Biochemist: How does a nanobody grip a patch where greasy helical side chains lie beside charged loops and exposed backbone? The target is a helix-turn-helix transcriptional regulator from Heliorestis.

Target: MVNIASRVRDIRINKGIKQADIAEKMGLRHATYNRLETGARRLRAEHIPLIAEALGVTMAQLFGENTVESEETNKS

Starting nanobody: QVQLQESGGGLVQPGGSLRLSCAASGRLDNVDYMSWFRQAPGKEREFVAVAFVGDGSTFYADSVQGRFTVSRDDAKNTVYLQMNSLKPEDTAVYYCAIDDSSVSGRGYSYWGQGTQVTVSA

Folding the sequences together gives this model.
């Protein structure tokens, strides 16, 4: 799914998280994760819980309309 | 094009239940998930629940987890929101929304007109 993938990318960048860290948590090679994030490979429902955990976000933050702006990581 | 129509809203007592429906007119072939949102007076519209097409995976906002259940009837192109243990703070206009992957990827492509849910003592 291209649309949710682009939101995942925005959240990751805003929180300063590396693709390699998410890929490792998901048990994926970095290149495979990159293709999920860019939409070159289809992101499936089974990826959602792992991505949410790796990014430290709730489902409301993933599927909401608005950009995630106030993160706990920004405070530290 | 897709048109969404919510139904099933109403007035209910705290602790009660309601079942909302969202019927799509048209084809959902390019839709990977359908979401429920709600907007209470004076608040921003907020995510409630999502159901993925195909494998039936569902995800919920923390505030409704364990009380609400989303499901889909693939044959009818309809998504349902079963709301149990309703509280006054669940009072809102409830919307369903879809993200059509054939439309540009900046969010939800189509929204219903909404159905009012009122939970009052």
């Amino acid at each position: 799914m291209v649309n949710i993938a682009s939101r995942v990318r925005d959240i990751r960048i805003n929180k300063g998280i590396k693709q390699a860290d998410i890929a490792e948590k998901m048990g994926l090679r970095h290149a495979t994760y990159n293709r999920l994030e860019t939409g070159a490979r289809r992101l499936r429902a089974e990826h959602i819980p792992l991505i949410a955990e790796a990014l430290g976000v709730t489902m409301a933050q993933l599927f909401g309309e608005n950009t995630v702006e106030s993160e706990e990581t920004n405070k530290s | 094009q897709v048109q969404l129509q919510e139904s099933g809203g109403g007035l209910v007592q705290p602790g009660g239940s309601l079942r909302l429906s969202c019927a799509a007119s048209g084809r959902l072939d390019n839709v990977d998930y359908m979401s429920w949102f709600r907007q209470a007076p004076g608040k921003e519209r907020e995510f409630v629940a999502v159901a993925f097409v195909g494998d039936g995976s569902t995800f919920y906002a923390d505030s409704v987890q364990g009380r609400f259940t989303v499901s889909r009837d693939d044959a009818k192109n309809t998504v349902y929101l079963q709301m149990n243990s309703l509280k006054p703070e669940d009072t809102a206009v409830y919307y369903c929304a879809i993200d059509d992957s054939s439309v540009s990827g900046r969010g939800y492509s189509y929204w219903g007109q909404g159905t009012q849910v009122t939970v009052s003592a």

Structural biologist: These binders have never been made or assayed, and all structures and outcomes are computed. Numbering is sequential along each chain, with no antibody scheme. Initially, binder Tyr33, Phe47, Val50, Phe52, Phe59 and Tyr108 surround target Phe63. Each mutant is built on and compared with the reference, the best design so far.

Biochemist: Take binder Asp32 to Gly, Phe52 to Tyr, Ser101 to Ala and Tyr108 to Thr. Asp32 pairs with target Arg42, both rings touch target Phe63, and Ser101 has no steady partner.

Structural biologist: That ranks far worse, with no reliable binding arrangement. Losing a salt bridge and a ring together may be costly, but the mutations cannot be separated.

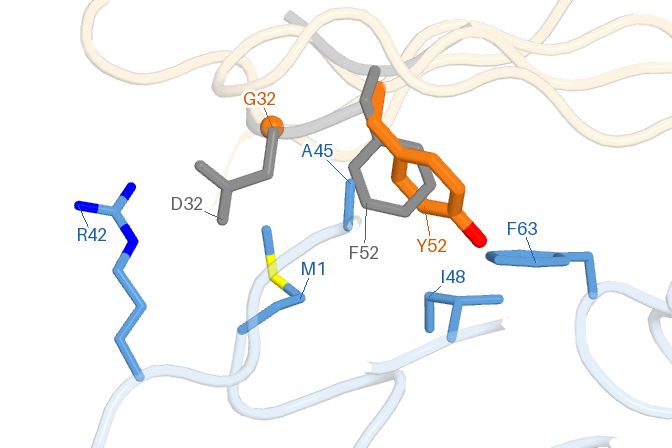
Phe52 to Tyr and Asp32 to Gly on the reference pose, with old side chains gray, new ones orange, and target residues, including Arg42 and Phe63, blue. The close-ups each come from a single predicted structure, whose polar contacts are dashed; the text goes by what most predictions agree on, which may be fewer bonds.

Biochemist: What about Phe52 to Glu with Ser57 to Phe? In CDR2, Phe52 lies against target Ala45, Ile48 and Phe63, while Ser57 grazes Ala45.

Structural biologist: It is expected to be a much weaker binder, and its placement is uncertain. A carboxylate probably suits that nonpolar surface poorly, though the added bulk could also matter.

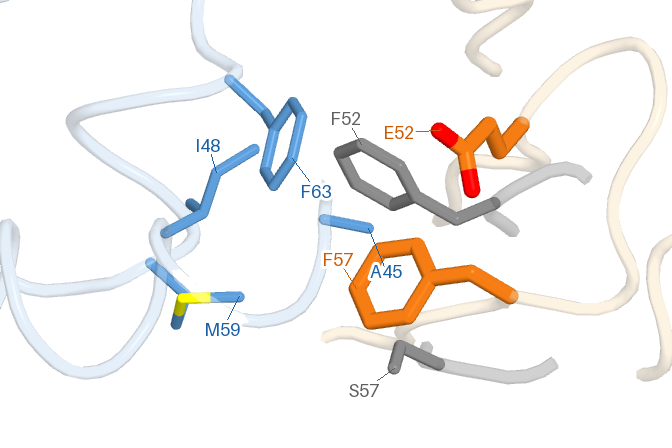
Phe52 to Glu and Ser57 to Phe near target Ala45, Ile48 and Phe63.

Biochemist: And Val50 to Met with Phe59 to Val? Both touch target Phe63, and Phe59 also covers target Ile48, Pro49 and Met59.

Structural biologist: The pair is predicted to destabilize the complex greatly, leaving no dependable model. Valine may be too short to span the patch, or methionine may crowd it.

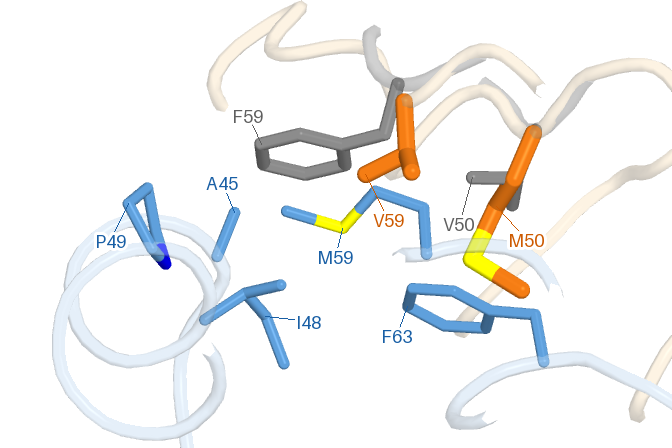
Phe59 to Val and Val50 to Met on the reference pose, beside target Ile48, Met59 and Phe63.

Biochemist: Suppose we combine Phe59 to Arg, on that same patch, with Tyr108 to Phe. Tyr108 hydrogen-bonds to the backbone of target Phe63.

Structural biologist: Affinity is expected to fall sharply, and no clear pose emerges. Putting charge against hydrocarbon and removing the hydroxyl are both plausible causes.

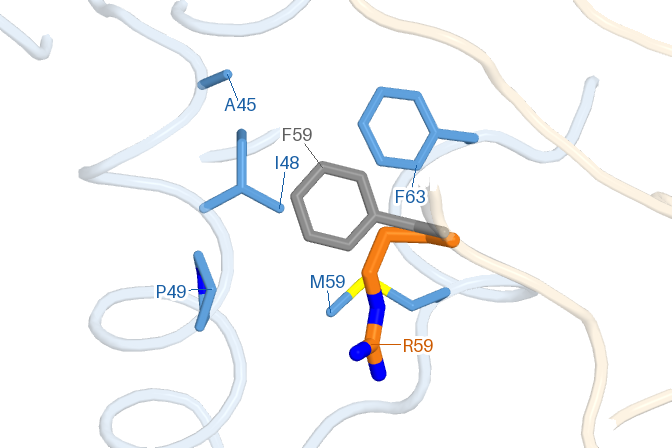
Phe59 to Arg on the reference pose, facing target Ile48, Pro49 and Met59.

Biochemist: Consider Asp32 to Phe, Phe59 to Met, Gly105 to Asn and Gly107 to Asp. These replace the salt-bridging acid, that same ring and two glycines that brush target Asn3.

Structural biologist: They are predicted to be strongly deleterious. With no trustworthy contacts to inspect, I can only say that keeping position 59 hydrophobic is insufficient in this combination.

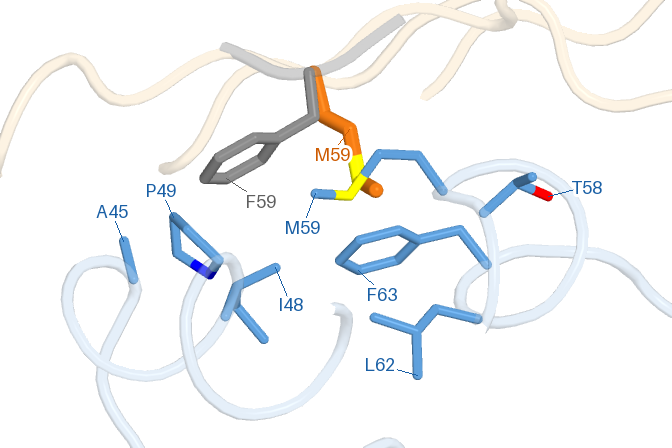
Phe59 to Met on the reference pose, near target Ile48, Met59 and Phe63.

Biochemist: How about Ser57 to Ala, Phe59 to Ile, Ser104 to Tyr and Tyr108 to Trp? The original rings meet target Phe63, while the serines make little or no contact.

Structural biologist: This ranks far worse and finds no convincing pose. Both ring replacements remain hydrophobic, so shape may matter too.

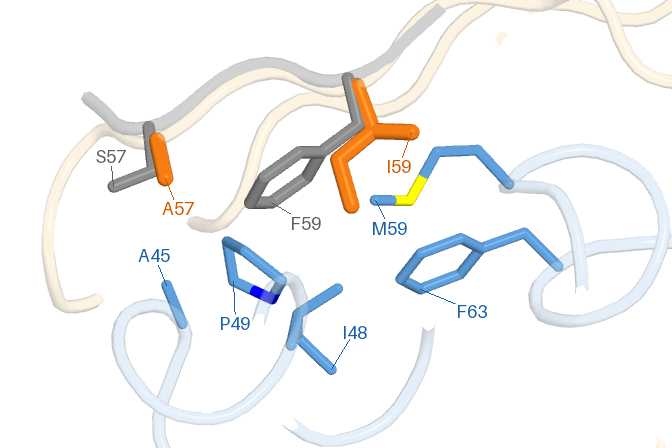
Phe59 to Ile and Ser57 to Ala on the reference pose, by target Ala45, Ile48 and Phe63.

Biochemist: Next come Asp29 to Pro, Tyr33 to Phe, Phe52 to Val and Asp99 to Gly. Asp29 has no steady partner, both rings touch target Phe63, and Asp99 hydrogen-bonds to target Asn3.

Structural biologist: A much weaker binder is expected, with its position unresolved. Proline and glycine might alter the loop shapes, but no single mutation can be blamed.

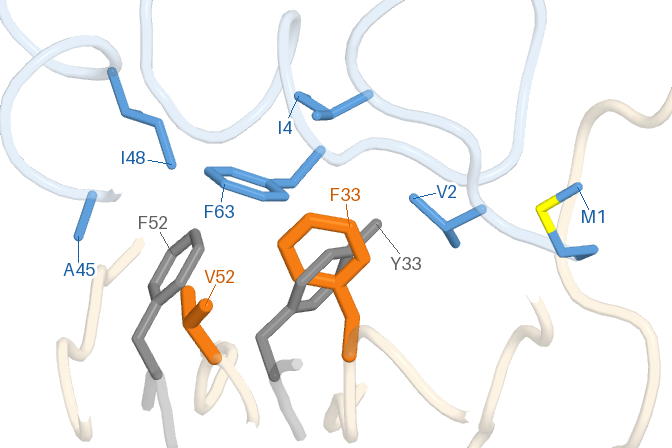
Tyr33 to Phe and Phe52 to Val near target Ile4, Ile48 and Phe63.

Biochemist: What of Phe59 to Lys, on the hydrophobic patch, with Ser101 to Met, where there is no lasting contact?

Structural biologist: That is expected to reduce affinity greatly, again without a reliable pose. Burying an amine is probably costly. Every Phe59 replacement has fared badly, although always alongside other mutations.

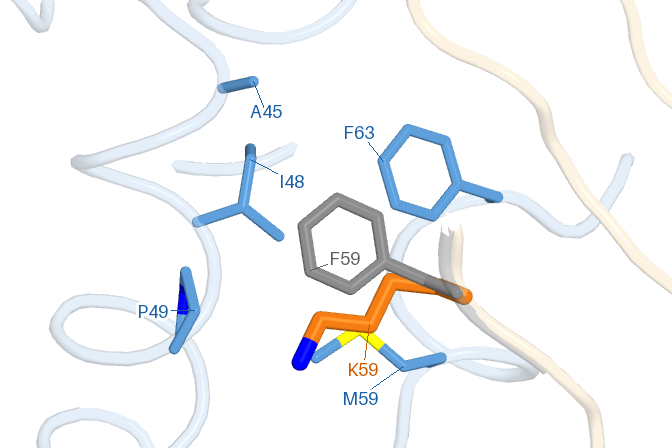
Phe59 to Lys on the reference pose, against target Ile48, Met59 and Phe63.

Biochemist: Now take Phe52 to Asp, Ser57 to Asp, Ser101 to Lys and Gly107 to Thr. Only Phe52 makes substantial contact, around target Ile48.

Structural biologist: It ranks far worse, so the starting design remains the reference. The geometry is uncertain, but two acids near nonpolar side chains might shed water without compensation.

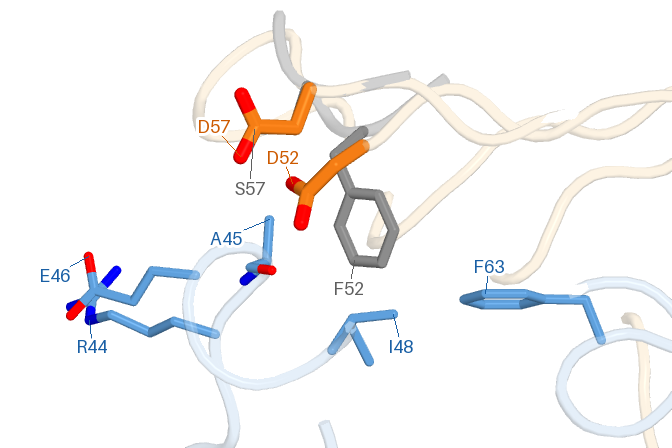
Phe52 to Asp and Ser57 to Asp on the reference pose, near target Ala45, Glu46 and Ile48.

Biochemist: And Phe52 to Val alone, at the contact with target Ala45, Ile48 and Phe63?

Structural biologist: It is predicted to be beneficial and becomes the reference. Val52 has no steady contact, but the binder shifts: Tyr33 reaches target Val2, and Asp99 touches target Met1 and bonds to the Val2 backbone. These gains may outweigh losing the ring and binder Glu44's bond to target Asn66.

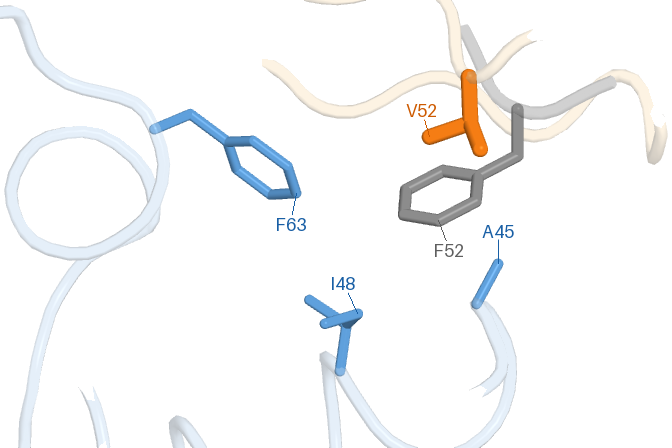
Phe52 to Val beside target Ala45, Ile48 and Phe63.

Biochemist: From there, what does Val52 to Phe do with Ser104 to Pro? Neither current residue steadily touches the target.

Structural biologist: The mutant ranks worse. The ring regains its contacts and binder Arg106 pairs with target Asp10, but the pose moves and CDR3 loses bonds to the backbone of target Met1 and Val2, perhaps the greater cost.

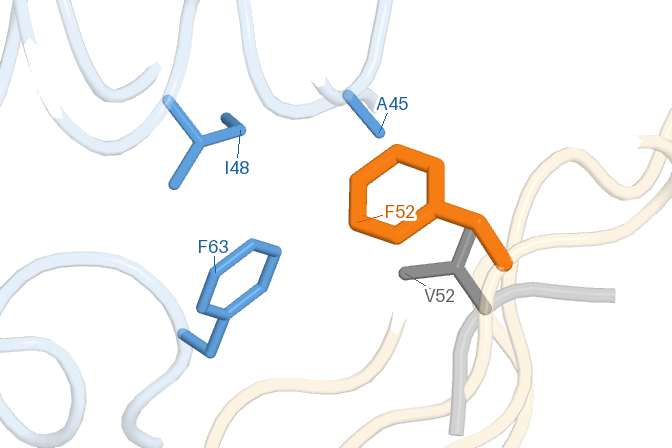
Val52 to Phe beside target Ala45, Ile48 and Phe63.

Biochemist: What about Tyr33 to Asp? That CDR1 ring rests on target Val2, Ile4 and Phe63.

Structural biologist: It is predicted to destabilize the complex severely, and no credible pose remains. As a lone mutation, it suggests that these hydrocarbon side chains need nonpolar cover, which a short acid cannot supply.

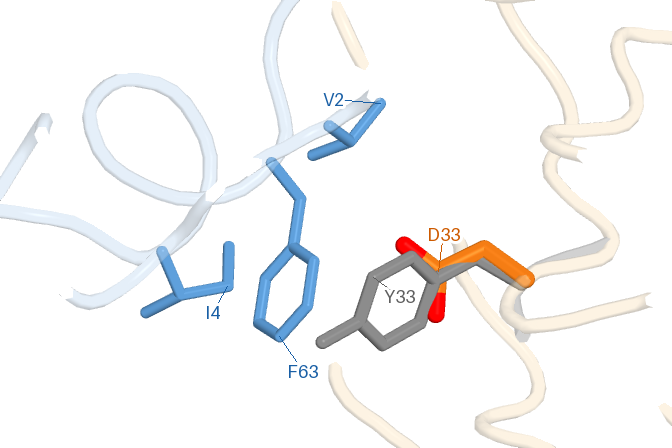
Tyr33 to Asp on the reference pose, near target Val2, Ile4 and Phe63.

Biochemist: And Gly107 to Leu? This CDR3 glycine shares a backbone-to-backbone hydrogen bond with target Met1.

Structural biologist: That is expected to reduce affinity. Leucine reaches target Asn3, Ile4, Arg7 and Phe63, but the bond disappears, and binder Tyr33 and Asp99 lose contacts with target Val2 as the pose shifts. The new packing apparently does not repay those losses.

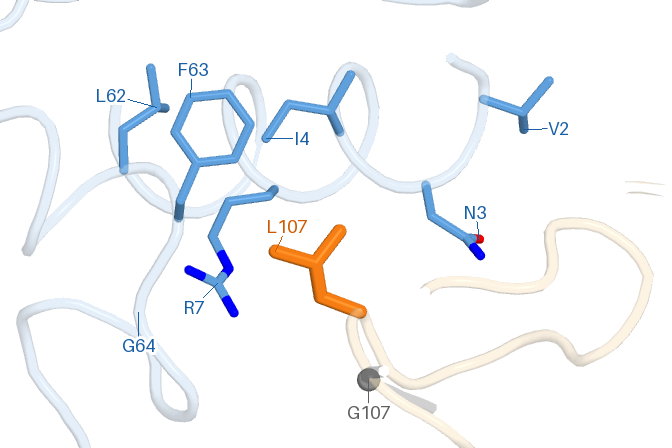
Gly107 to Leu among target Asn3, Ile4, Arg7 and Phe63.

Biochemist: Suppose Tyr33 to Phe, Val52 to Phe, Ser104 to Pro and Gly107 to Leu come together. Tyr33 and Gly107 hold the target's N-terminal stretch, while the other two lack steady partners.

Structural biologist: This is expected to be a stronger binder, and all four carry forward. In a shifted pose, Phe33 and Leu107 both cover target Ile4 and Phe63, Phe52 meets target Met1, Ile48 and Phe63, and Pro104 skims target Asn3. Binder Asp32 gains bonds to target Met1 and Arg42. Three of these mutations appeared in poorer mutants of the same reference, so their effects seem interdependent.

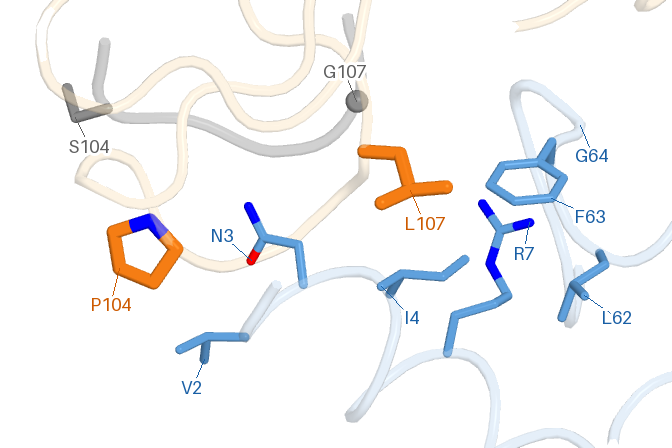
Gly107 to Leu and Ser104 to Pro near target Asn3, Ile4, Arg7 and Phe63.

Biochemist: How does Gly105 to Glu fare? Its backbone now hydrogen-bonds to target Asn3.

Structural biologist: It is predicted to be deleterious. Glutamate only grazes Asn3, and binder Phe33 loses target Ile4. The loop may need a conformation that glycine adopts more easily.

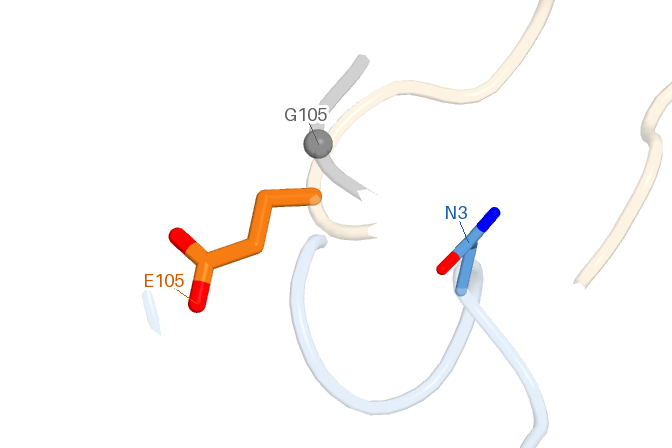
Gly105 to Glu beside target Asn3.

Biochemist: Then consider Val50 to Thr with Asp99 to Ser. Val50 touches target Phe63, and Asp99 hydrogen-bonds to target Asn3.

Structural biologist: The pair is expected to enhance affinity and joins the reference. Threonine, similar to valine in shape, keeps the Phe63 contact, and binder Glu44 regains target Asn66. Yet Ser99 scarcely reaches Asn3 and binder Gly105 loses its bond there, so the contacts do not readily explain the gain.

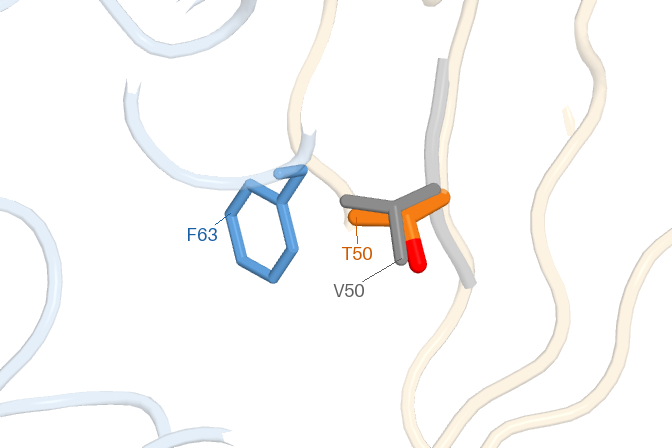
Val50 to Thr against target Phe63.

Biochemist: What about Asp32 to Tyr, Phe33 to Leu, Phe52 to Ile and Ser101 to Leu? Asp32 and Ser101 bond to the backbone of target Met1, and the rings flank target Phe63.

Structural biologist: That ranks far worse. Tyr32 meets target Ile4, Leu33 keeps only Phe63, Ile52 has no steady partner, and Leu101 rests on Met1. This packing probably cannot replace the lost hydrogen bonds and the salt bridge to target Arg42.

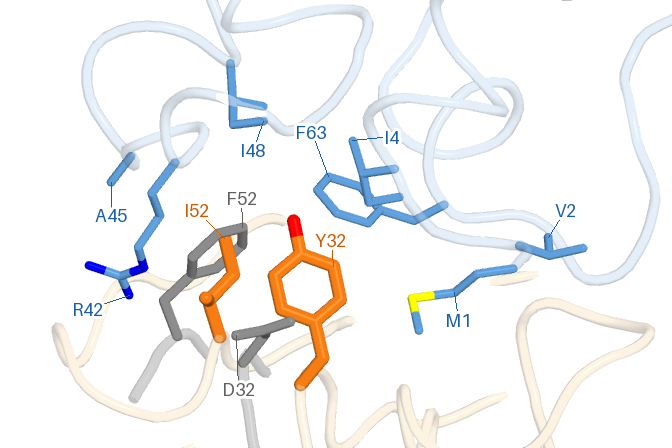
Asp32 to Tyr and Phe52 to Ile near target Met1, Ile4, Arg42 and Ile48.

Biochemist: And Phe33 to Tyr with Val103 to Ala? Phe33 covers target Ile4 and Phe63, and Val103's backbone bonds to target Asn3.

Structural biologist: A weaker binder is expected. Ala103 keeps its bond, but Tyr33 loses Ile4, binder Phe52 loses target Ile48, and binder Leu107 loses Phe63. The hydroxyl may disturb this cluster, although alanine could contribute.

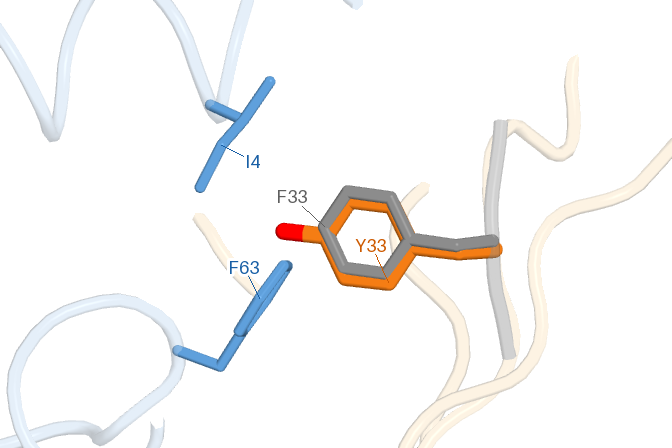
Phe33 to Tyr beside target Ile4 and Phe63.

Biochemist: What happens with Asp32 to Glu and Leu107 to Ser? Asp32 holds target Met1 and Arg42, while Leu107 spans target Asn3, Ile4, Arg7 and Phe63.

Structural biologist: They are predicted to be strongly deleterious. Glu32 moves to target Val2 and Asn3, without the salt bridge, and Ser107 makes only glancing contacts. Both the acid's length and the leucine's bulk may matter.

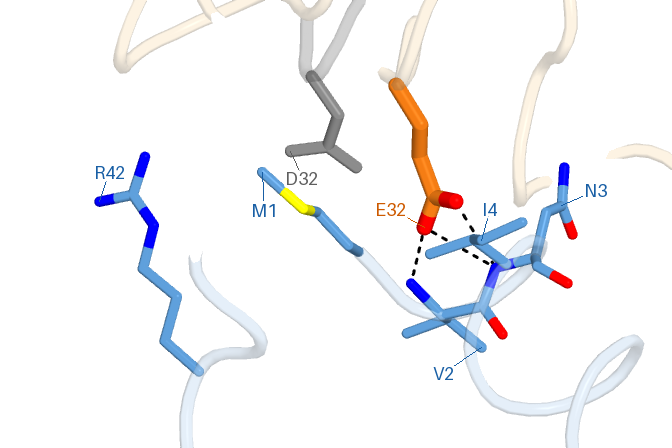
Asp32 to Glu near target Met1, Val2, Asn3 and Arg42.

Biochemist: Which design comes out best overall?

Structural biologist: The one carrying Tyr33 to Phe, Val50 to Thr, Asp99 to Ser, Ser104 to Pro and Gly107 to Leu. It ranks far better than the start, and its interface is predicted with confidence.

Its sequence: QVQLQESGGGLVQPGGSLRLSCAASGRLDNVDFMSWFRQAPGKEREFVATAFVGDGSTFYADSVQGRFTVSRDDAKNTVYLQMNSLKPEDTAVYYCAISDSSVPGRLYSYWGQGTQVTVSA

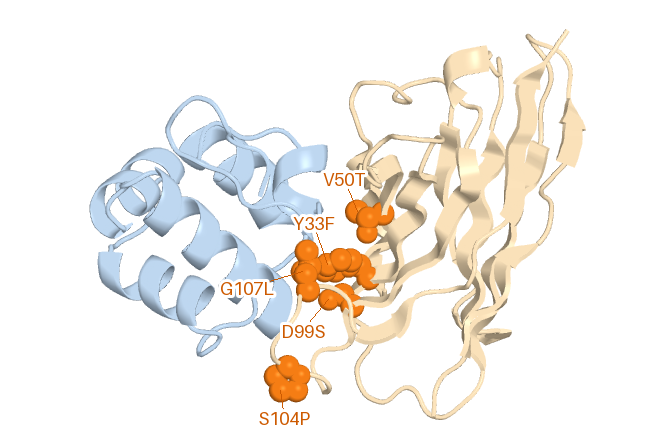
The final complex, with the target pale blue, the binder pale orange and side chains that differ from the start as orange spheres.

Biochemist: So what does this target want from a binder?

Structural biologist: The predictions favor a largely aromatic enclosure for target Phe63, built from binder Phe33, Phe47, Phe52, Phe59 and Tyr108, with a compact residue such as threonine at 50. Leu107 extends it over target Ile4, but is favored only with accompanying mutations. Position 52 also depends on context, since valine serves in another pose.

Around the rim, they favor binder Asp32 against target Met1 and Arg42, CDR3 backbone bonds to target Asn3, and framework Arg45 and Glu44 against target Glu65 and Asn66, respectively. They argue against charge at binder positions 33, 52 and 59, and against replacing Phe59 or Gly105, though much of that evidence comes from combined mutations.